# Exploring a minibinder against the toxin CcdB

The target was the toxin CcdB from Sulfitobacter.

Target sequence: MSKFDLHPTRNATGYLLDLQTDLLAVQRTRMMAPVMSVSDVPQRTTGLHPLIDVDGAPYVVVTHLMAAVPQSVLLPPVANLSAQADEFTRALDLLFQGY

Starting binder sequence: NPEDEADIEVQIIFLLAGTNLLAEYRDFEKAEEKLRELKEAASQVDGSFDGSVEIVEEKIREKRQ

In silico complex, binder last:
Amino acid sequence: MSKFDLHPTRNATGYLLDLQTDLLAVQRTRMMAPVMSVSDVPQRTTGLHPLIDVDGAPYVVVTHLMAAVPQSVLLPPVANLSAQADEFTRALDLLFQGY
Amino acid sequence: NPEDEADIEVQIIFLLAGTNLLAEYRDFEKAEEKLRELKEAASQVDGSFDGSVEIVEEKIREKRQ
């Protein structure tokens, strides 16, 4: 697993986006943001909730509702979103630093 | 079964996120529906999420005021 890996879920409710540094790869958990279809998210906060595209459908990264997810429950990633790293980093900076 | 519990835990993460968002944006009818789903899922595990459920339930009550 790597930072910005996008993991599917068994129940097809959404994805989990890995936001944890590769320097902490030996930990039993990964800090993951839930990634939800835009239809499941009432409103977005600009900057805090990046949009991604998965197979032509829009999804929202719900950055502030991160969870520690055991590595043992993760399915193999379907993509790595490092091309959008700046958006995710800015969302994390807004969450933790306010800017 | 540990694998089944782990799958339910992931489901709970999404239910918590959905319920939280619905409450934040004041869609209380949908938030209450999602909260019921959340409580059912949380009942299938050993109480690890009971505190998180209480927090989101309180958020709904607080936001409705």

However plausible, the structures and binding effects described here were computed, not measured.

## 1. p.Glu3Gln

In the prediction, p.Glu3Gln probably left the binder holding the target about as tightly. Glu3, near the start of the binder's first helix, had formed a salt bridge with the target's Arg10, and neutral Gln3 simply rested against that arginine. The charge at this position therefore seemed dispensable. The starting sequence remained the working design.

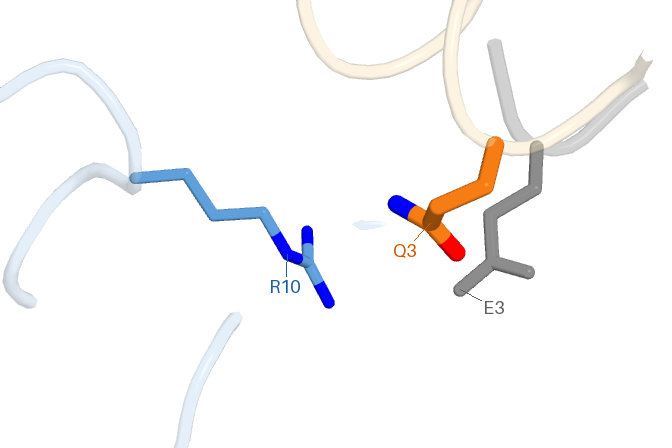
The p.Glu3Gln replacement beside the target's Arg10, with the old side chain in gray, the new one in orange and the target in blue. The close-ups each come from a single predicted structure, whose polar contacts are dashed; the description keeps to bonds found in a majority of the models.

## 2. p.Glu3Tyr, p.Asp7His and p.Phe14Leu

The variant with p.Glu3Tyr, p.Asp7His and p.Phe14Leu was predicted to bind far less strongly. In the first helix, Glu3 and Asp7 had both paired with the target's Arg10, while Phe14 had nestled among the target's Thr9, Gly14, Tyr15, Leu16, Pro34 and Met36. The mutant could not be placed reliably on CcdB and was dropped. Losing the acids, the aromatic ring or both could have been responsible.

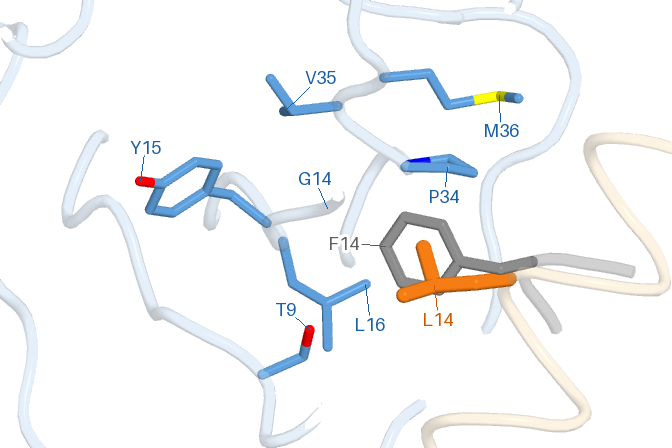
The p.Phe14Leu replacement among target residues including Thr9, Tyr15, Leu16, Pro34 and Met36.

## 3. p.Ser52Asp

Our model suggested that p.Ser52Asp enhanced recognition of the target. Position 52 lay in the binder's third helix, where neither serine nor aspartate kept up any contact with CcdB, so the contacts did not explain the gain. This mutant became the working design.

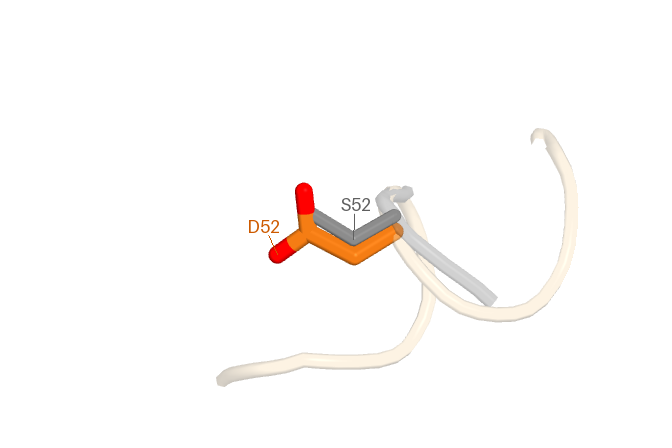
The p.Ser52Asp replacement, with no target residue near enough to be drawn.

## 4. p.Glu9Met, p.Tyr25His and p.Leu38Ala

Provided p.Glu9Met, p.Tyr25His and p.Leu38Ala were present together, the binder's hold was expected to tighten. In the first helix, Glu9 had lacked a lasting partner, whereas hydrophobic Met9 reached the target's Pro70 and Val73. His25, like the tyrosine before it, lay against the target's Pro42 and Gln43, but hydrogen-bonded to Gln43 instead of Thr45.

Position 38, in the second helix, stayed out of the interface, and the binder's Leu21 exchanged the target's Pro42 for Met36. Added nonpolar contact or the redirected hydrogen bond may have helped, though neither was tested alone. All three replacements were carried forward.

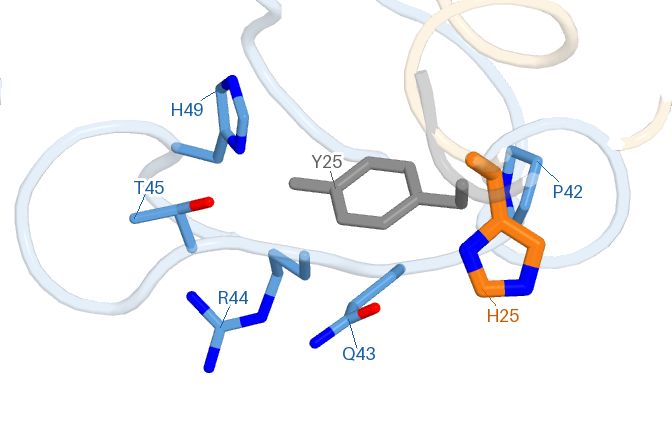
The p.Tyr25His replacement with the target's Pro42, Gln43, Arg44, Thr45 and His49.

## 5. p.Ala17Glu

The computed outcome of p.Ala17Glu was a large loss of binding. Ala17, midway along the first helix, had sat against the target's Pro34, and with glutamate there no dependable bound arrangement emerged. A longer, charged side chain presumably fitted poorly into a close, nonpolar spot. The working design kept alanine.

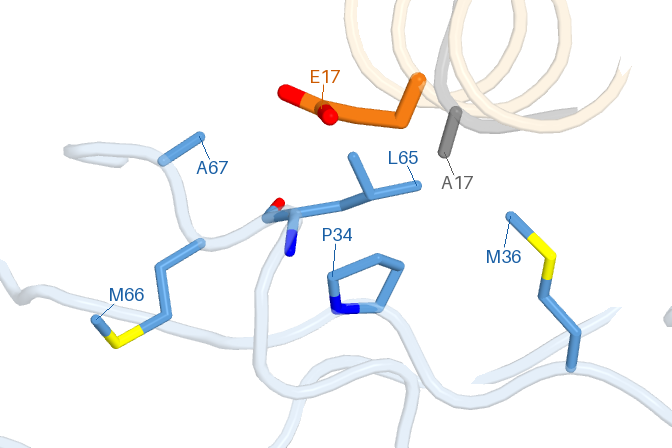
The p.Ala17Glu replacement with the target's Pro34, Met36, Leu65, Met66 and Ala67.

## 6. p.Phe14Met

As modelled, p.Phe14Met probably left the binder holding the target much less tightly. Met14 still touched the target's Thr9, Gly14, Leu16 and Pro34 and picked up Ala12, but lost Thr13, Tyr15 and Met36. Farther along, the binder's Leu22 left the target's Pro42, and His25 lost its hydrogen bond to the target's Gln43.

New contacts from the binder's Val10, Gln11 and Ile13 did not compensate. Hydrophobicity alone seemed insufficient here, perhaps because a flexible chain could not fill the site as a flat ring did. Phe14 stayed.

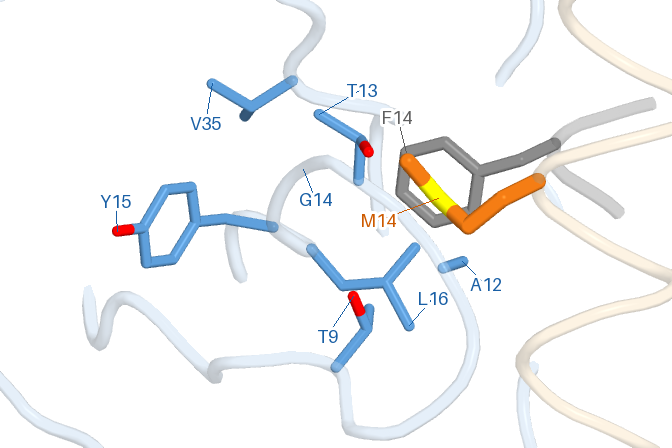
The p.Phe14Met replacement among target residues including Thr9, Ala12, Gly14, Tyr15 and Leu16.

## 7. p.Glu3Gln, p.Phe14Trp and p.Leu22Trp

The variant carrying p.Glu3Gln, p.Phe14Trp and p.Leu22Trp was predicted to bind much less strongly. Trp14 lay against the target's Ala12, Thr13, Gly14 and Met36, giving up Thr9, Tyr15, Leu16 and Pro34, which suggested that the larger ring could not settle where phenylalanine had.

Trp22 extended leucine's contact with the target's Pro42 to Asp40 and Val41, and hydrogen-bonded to the Asp40 backbone. Binder position 3 only grazed CcdB before and after, while the binder's Asn20 lost its contact with the target's Leu65 and His25 lost its hydrogen bond. Trp14 was the likeliest cause, though not an isolated one, and the mutant was set aside.

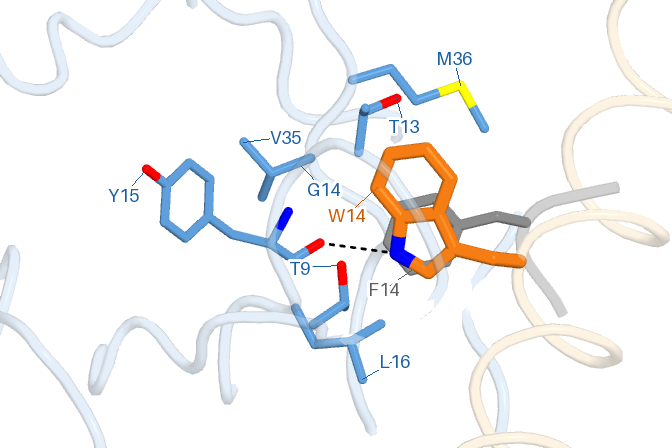
The p.Phe14Trp replacement among target residues including Thr9, Thr13, Gly14, Leu16 and Met36.

## 8. p.Asp4Glu, p.Gly18Lys and p.Asn20Gln

Our model suggested that p.Asp4Glu, p.Gly18Lys and p.Asn20Gln, all in the first helix, together enhanced recognition of the target. Gly18 had only brushed the target's Met36. Lys18 lay along Met36 and formed a salt bridge with the target's Asp40, a natural match for a hydrocarbon stem with a positive tip.

Gln20 kept asparagine's contact with the target's Leu65, and position 4 remained unengaged. The binder's Glu24 also settled against the target's His64, while Leu22 parted from the target's Pro42. Lysine offered the clearest explanation, but the gain belonged to the set, and all three joined the working design.

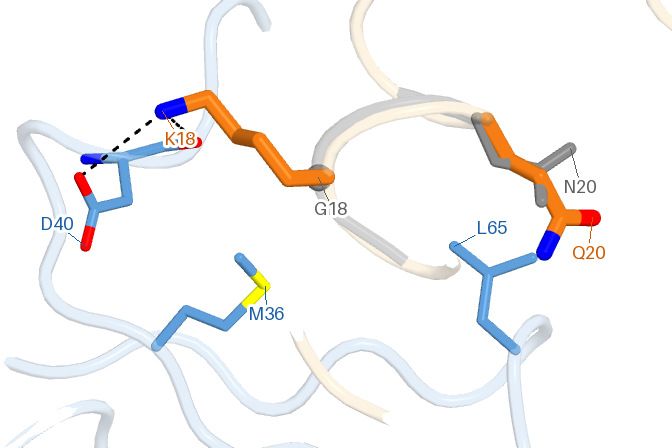
The p.Gly18Lys and p.Asn20Gln replacements with the target's Met36, Asp40 and Leu65.

## 9. p.Asp7Glu, p.Phe14Lys and p.Glu24Leu

With p.Asp7Glu, p.Phe14Lys and p.Glu24Leu present, the binder's hold was expected to loosen sharply. Glu7 preserved the charge that had paired with the target's Arg10, but Leu24 could not reproduce glutamate's hydrogen bond to the target's His64, and Lys14 brought a charge to a largely nonpolar site. No trustworthy complex was available to weigh these possible costs, and the mutant was discarded.

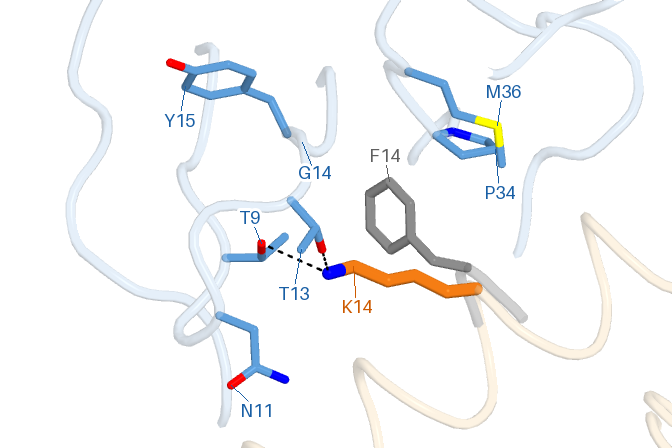
The p.Phe14Lys replacement among target residues including Thr9, Gly14, Tyr15, Pro34 and Met36.

## 10. p.Val10Leu, p.Ile13Tyr and p.Ile55Arg

The predicted outcome of p.Val10Leu, p.Ile13Tyr and p.Ile55Arg was no real change in binding. In the first helix, position 10 switched from the target's Thr9 to Val73. Ile13 had touched the target's Val69, whereas Tyr13 reached Leu16, Pro34 and Ala67 and hydrogen-bonded to the backbone of Met32 and Leu65. Position 55, in the third helix, stayed clear of CcdB.

The binder's Met9 and Leu22 regained contacts, but its Ala17 lost the target's Pro34. A busier interface brought no clear advantage, and the working design stood.

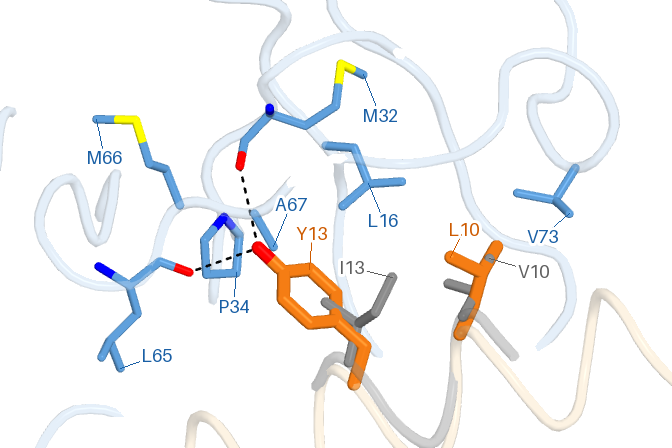
The p.Ile13Tyr and p.Val10Leu replacements among target residues including Leu16, Met32, Pro34, Leu65 and Val73.

## 11. p.Glu3Gln, p.Phe14His and p.Leu21Gln

According to the prediction, p.Glu3Gln, p.Phe14His and p.Leu21Gln probably left the binder attached far less tightly. Glu3 had rested on the target's Arg10, and glutamine there had earlier made little difference. Suspicion thus fell on the more polar substitutes for Phe14 and for Leu21, which had fitted against the target's hydrophobic Met36, Val41, Val62 and Leu65. The mutant's placement on CcdB was uncertain, and it was not kept.

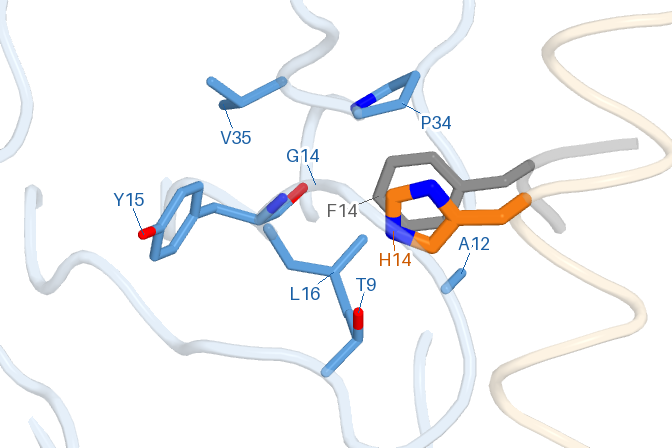
The p.Phe14His replacement among target residues including Thr9, Gly14, Tyr15, Leu16 and Pro34.

## 12. p.Val10Leu, p.Phe14Trp and p.His25Met

The variant combining p.Val10Leu, p.Phe14Trp and p.His25Met was computed to bind far less strongly. It enlarged two side chains that had both touched the target's Thr9, and removed the histidine that bonded to the target's Gln43. Crowding by tryptophan would agree with mutant 7, but no reliable structure emerged to confirm it. The working design was unchanged.

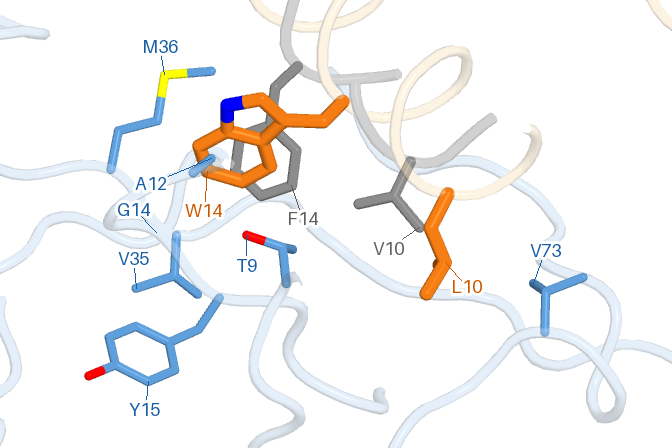
The p.Phe14Trp and p.Val10Leu replacements among target residues including Thr9, Gly14, Tyr15, Met36 and Val73.

## 13. p.Asp7Gln, p.Ala17Phe and p.Leu21Val

Our model suggested that p.Asp7Gln, p.Ala17Phe and p.Leu21Val severely hindered recognition of the target. They removed the charge facing the target's Arg10, put a bulky ring where alanine had met the target's Pro34, and shortened the side chain covering the patch around the target's Val62. Any of these might have hurt. The mutant found no convincing position on CcdB and was dropped.

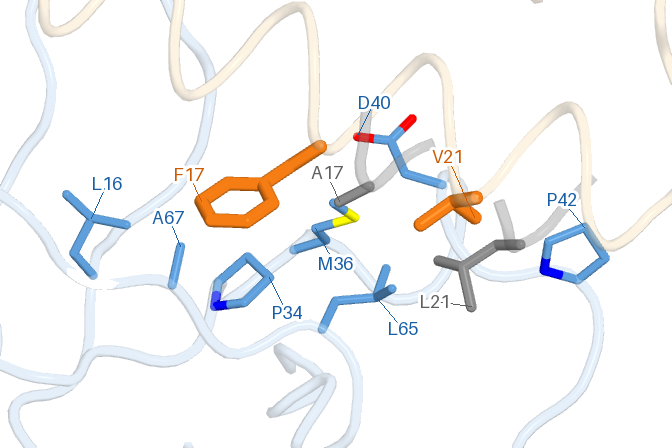
The p.Leu21Val and p.Ala17Phe replacements among target residues including Leu16, Pro34, Met36 and Leu65.

## 14. p.Val10Gly

Once p.Val10Gly was present, the binder's hold was expected to loosen greatly. Val10 had leaned on the target's Thr9, while glycine made no lasting contact. Besides removing that packing, glycine's flexible backbone may have destabilized the first helix. Valine was retained.

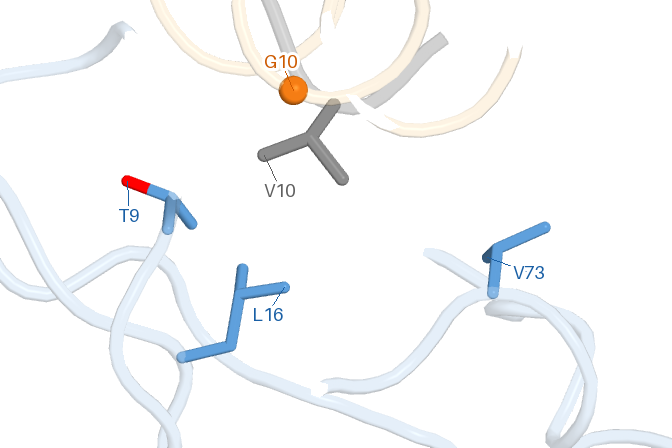
The p.Val10Gly replacement with the target's Thr9, Leu16 and Val73.

## 15. p.Ile13Tyr

The modelled outcome of p.Ile13Tyr alone was a loss of binding. Tyr13 again traded the target's Val69 for Leu16, Pro34 and Ala67, with hydrogen bonds to the backbone of Met32 and Leu65. Meanwhile, the binder's Ala17 and Glu24 stopped packing against the target's Pro34 and His64, and His25 touched the target's Gln43 without hydrogen-bonding to it.

Tyrosine seemed to gain its contacts at its neighbors' expense. In mutant 10, p.Val10Leu, p.Ile55Arg or both had apparently offset the cost. Ile13 stayed.

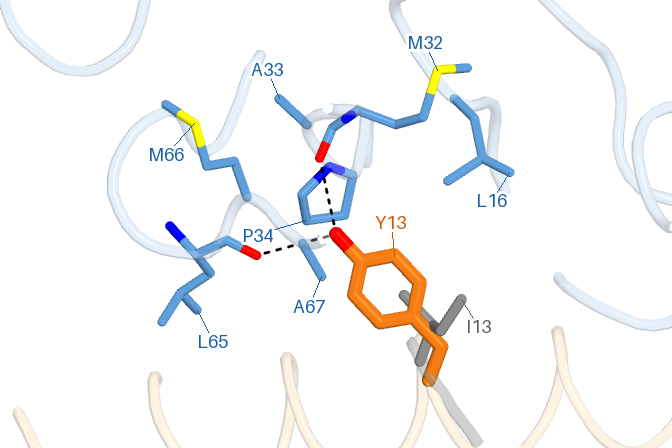
The p.Ile13Tyr replacement among target residues including Leu16, Met32, Pro34, Leu65 and Ala67.

## 16. p.His25Arg

In the model, p.His25Arg probably left the binder holding the target less tightly. Arg25 still met the target's Pro42 but lacked histidine's hydrogen bond to Gln43, and the binder's Leu21 lost the target's Val41. A compact ring may have positioned its polar group better than a long, flexible chain. The working design kept His25.

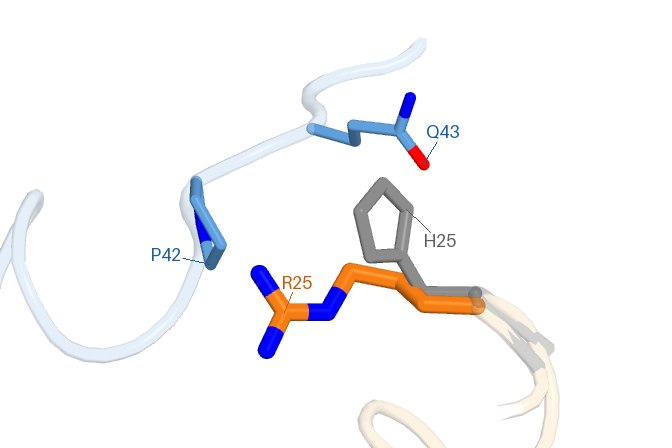
The p.His25Arg replacement with the target's Pro42 and Gln43.

## What CcdB wanted from a binder

The best design was mutant 8, which carried p.Asp4Glu, p.Glu9Met, p.Gly18Lys, p.Asn20Gln, p.Tyr25His, p.Leu38Ala and p.Ser52Asp. It was predicted to bind far better than the starting sequence, through a confidently modelled interface.

Final binder sequence: NPEEEADIMVQIIFLLAKTQLLAEHRDFEKAEEKLREAKEAASQVDGSFDGDVEIVEEKIREKRQ

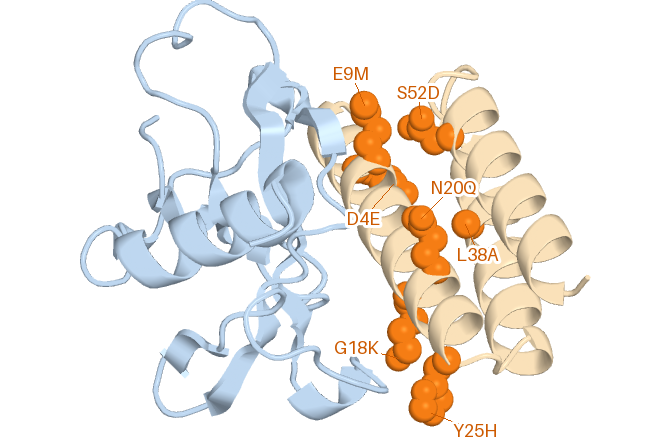
The final complex, with the target in pale blue, the binder in pale orange and side chains that differ from the start as orange spheres.

The predictions favored an interface carried by the binder's first helix and centered on Phe14, set among the target's Thr9, Gly14, Tyr15, Leu16, Pro34 and Met36. Every mutant that replaced it fared far worse, although only methionine was tested alone. Around it, they favored nonpolar side chains of fitting size: Val10 on the target's Thr9, Ile13 on its Val69, small Ala17 on its Pro34, and Leu21 on its Met36, Val41, Val62 and Leu65.

The favored polar pairings joined the binder's Asp7, Lys18, Glu24 and His25 to the target's Arg10, Asp40, His64 and Gln43, respectively. Support for Asp7, Lys18, Leu21 and Glu24 came only from combined replacements, while Asp52 helped without any steady contact. On the binder, the predictions argued against replacing Phe14, and against glycine at 10, tyrosine alone at 13, arginine at 25, and an acidic or probably any bulky side chain at 17.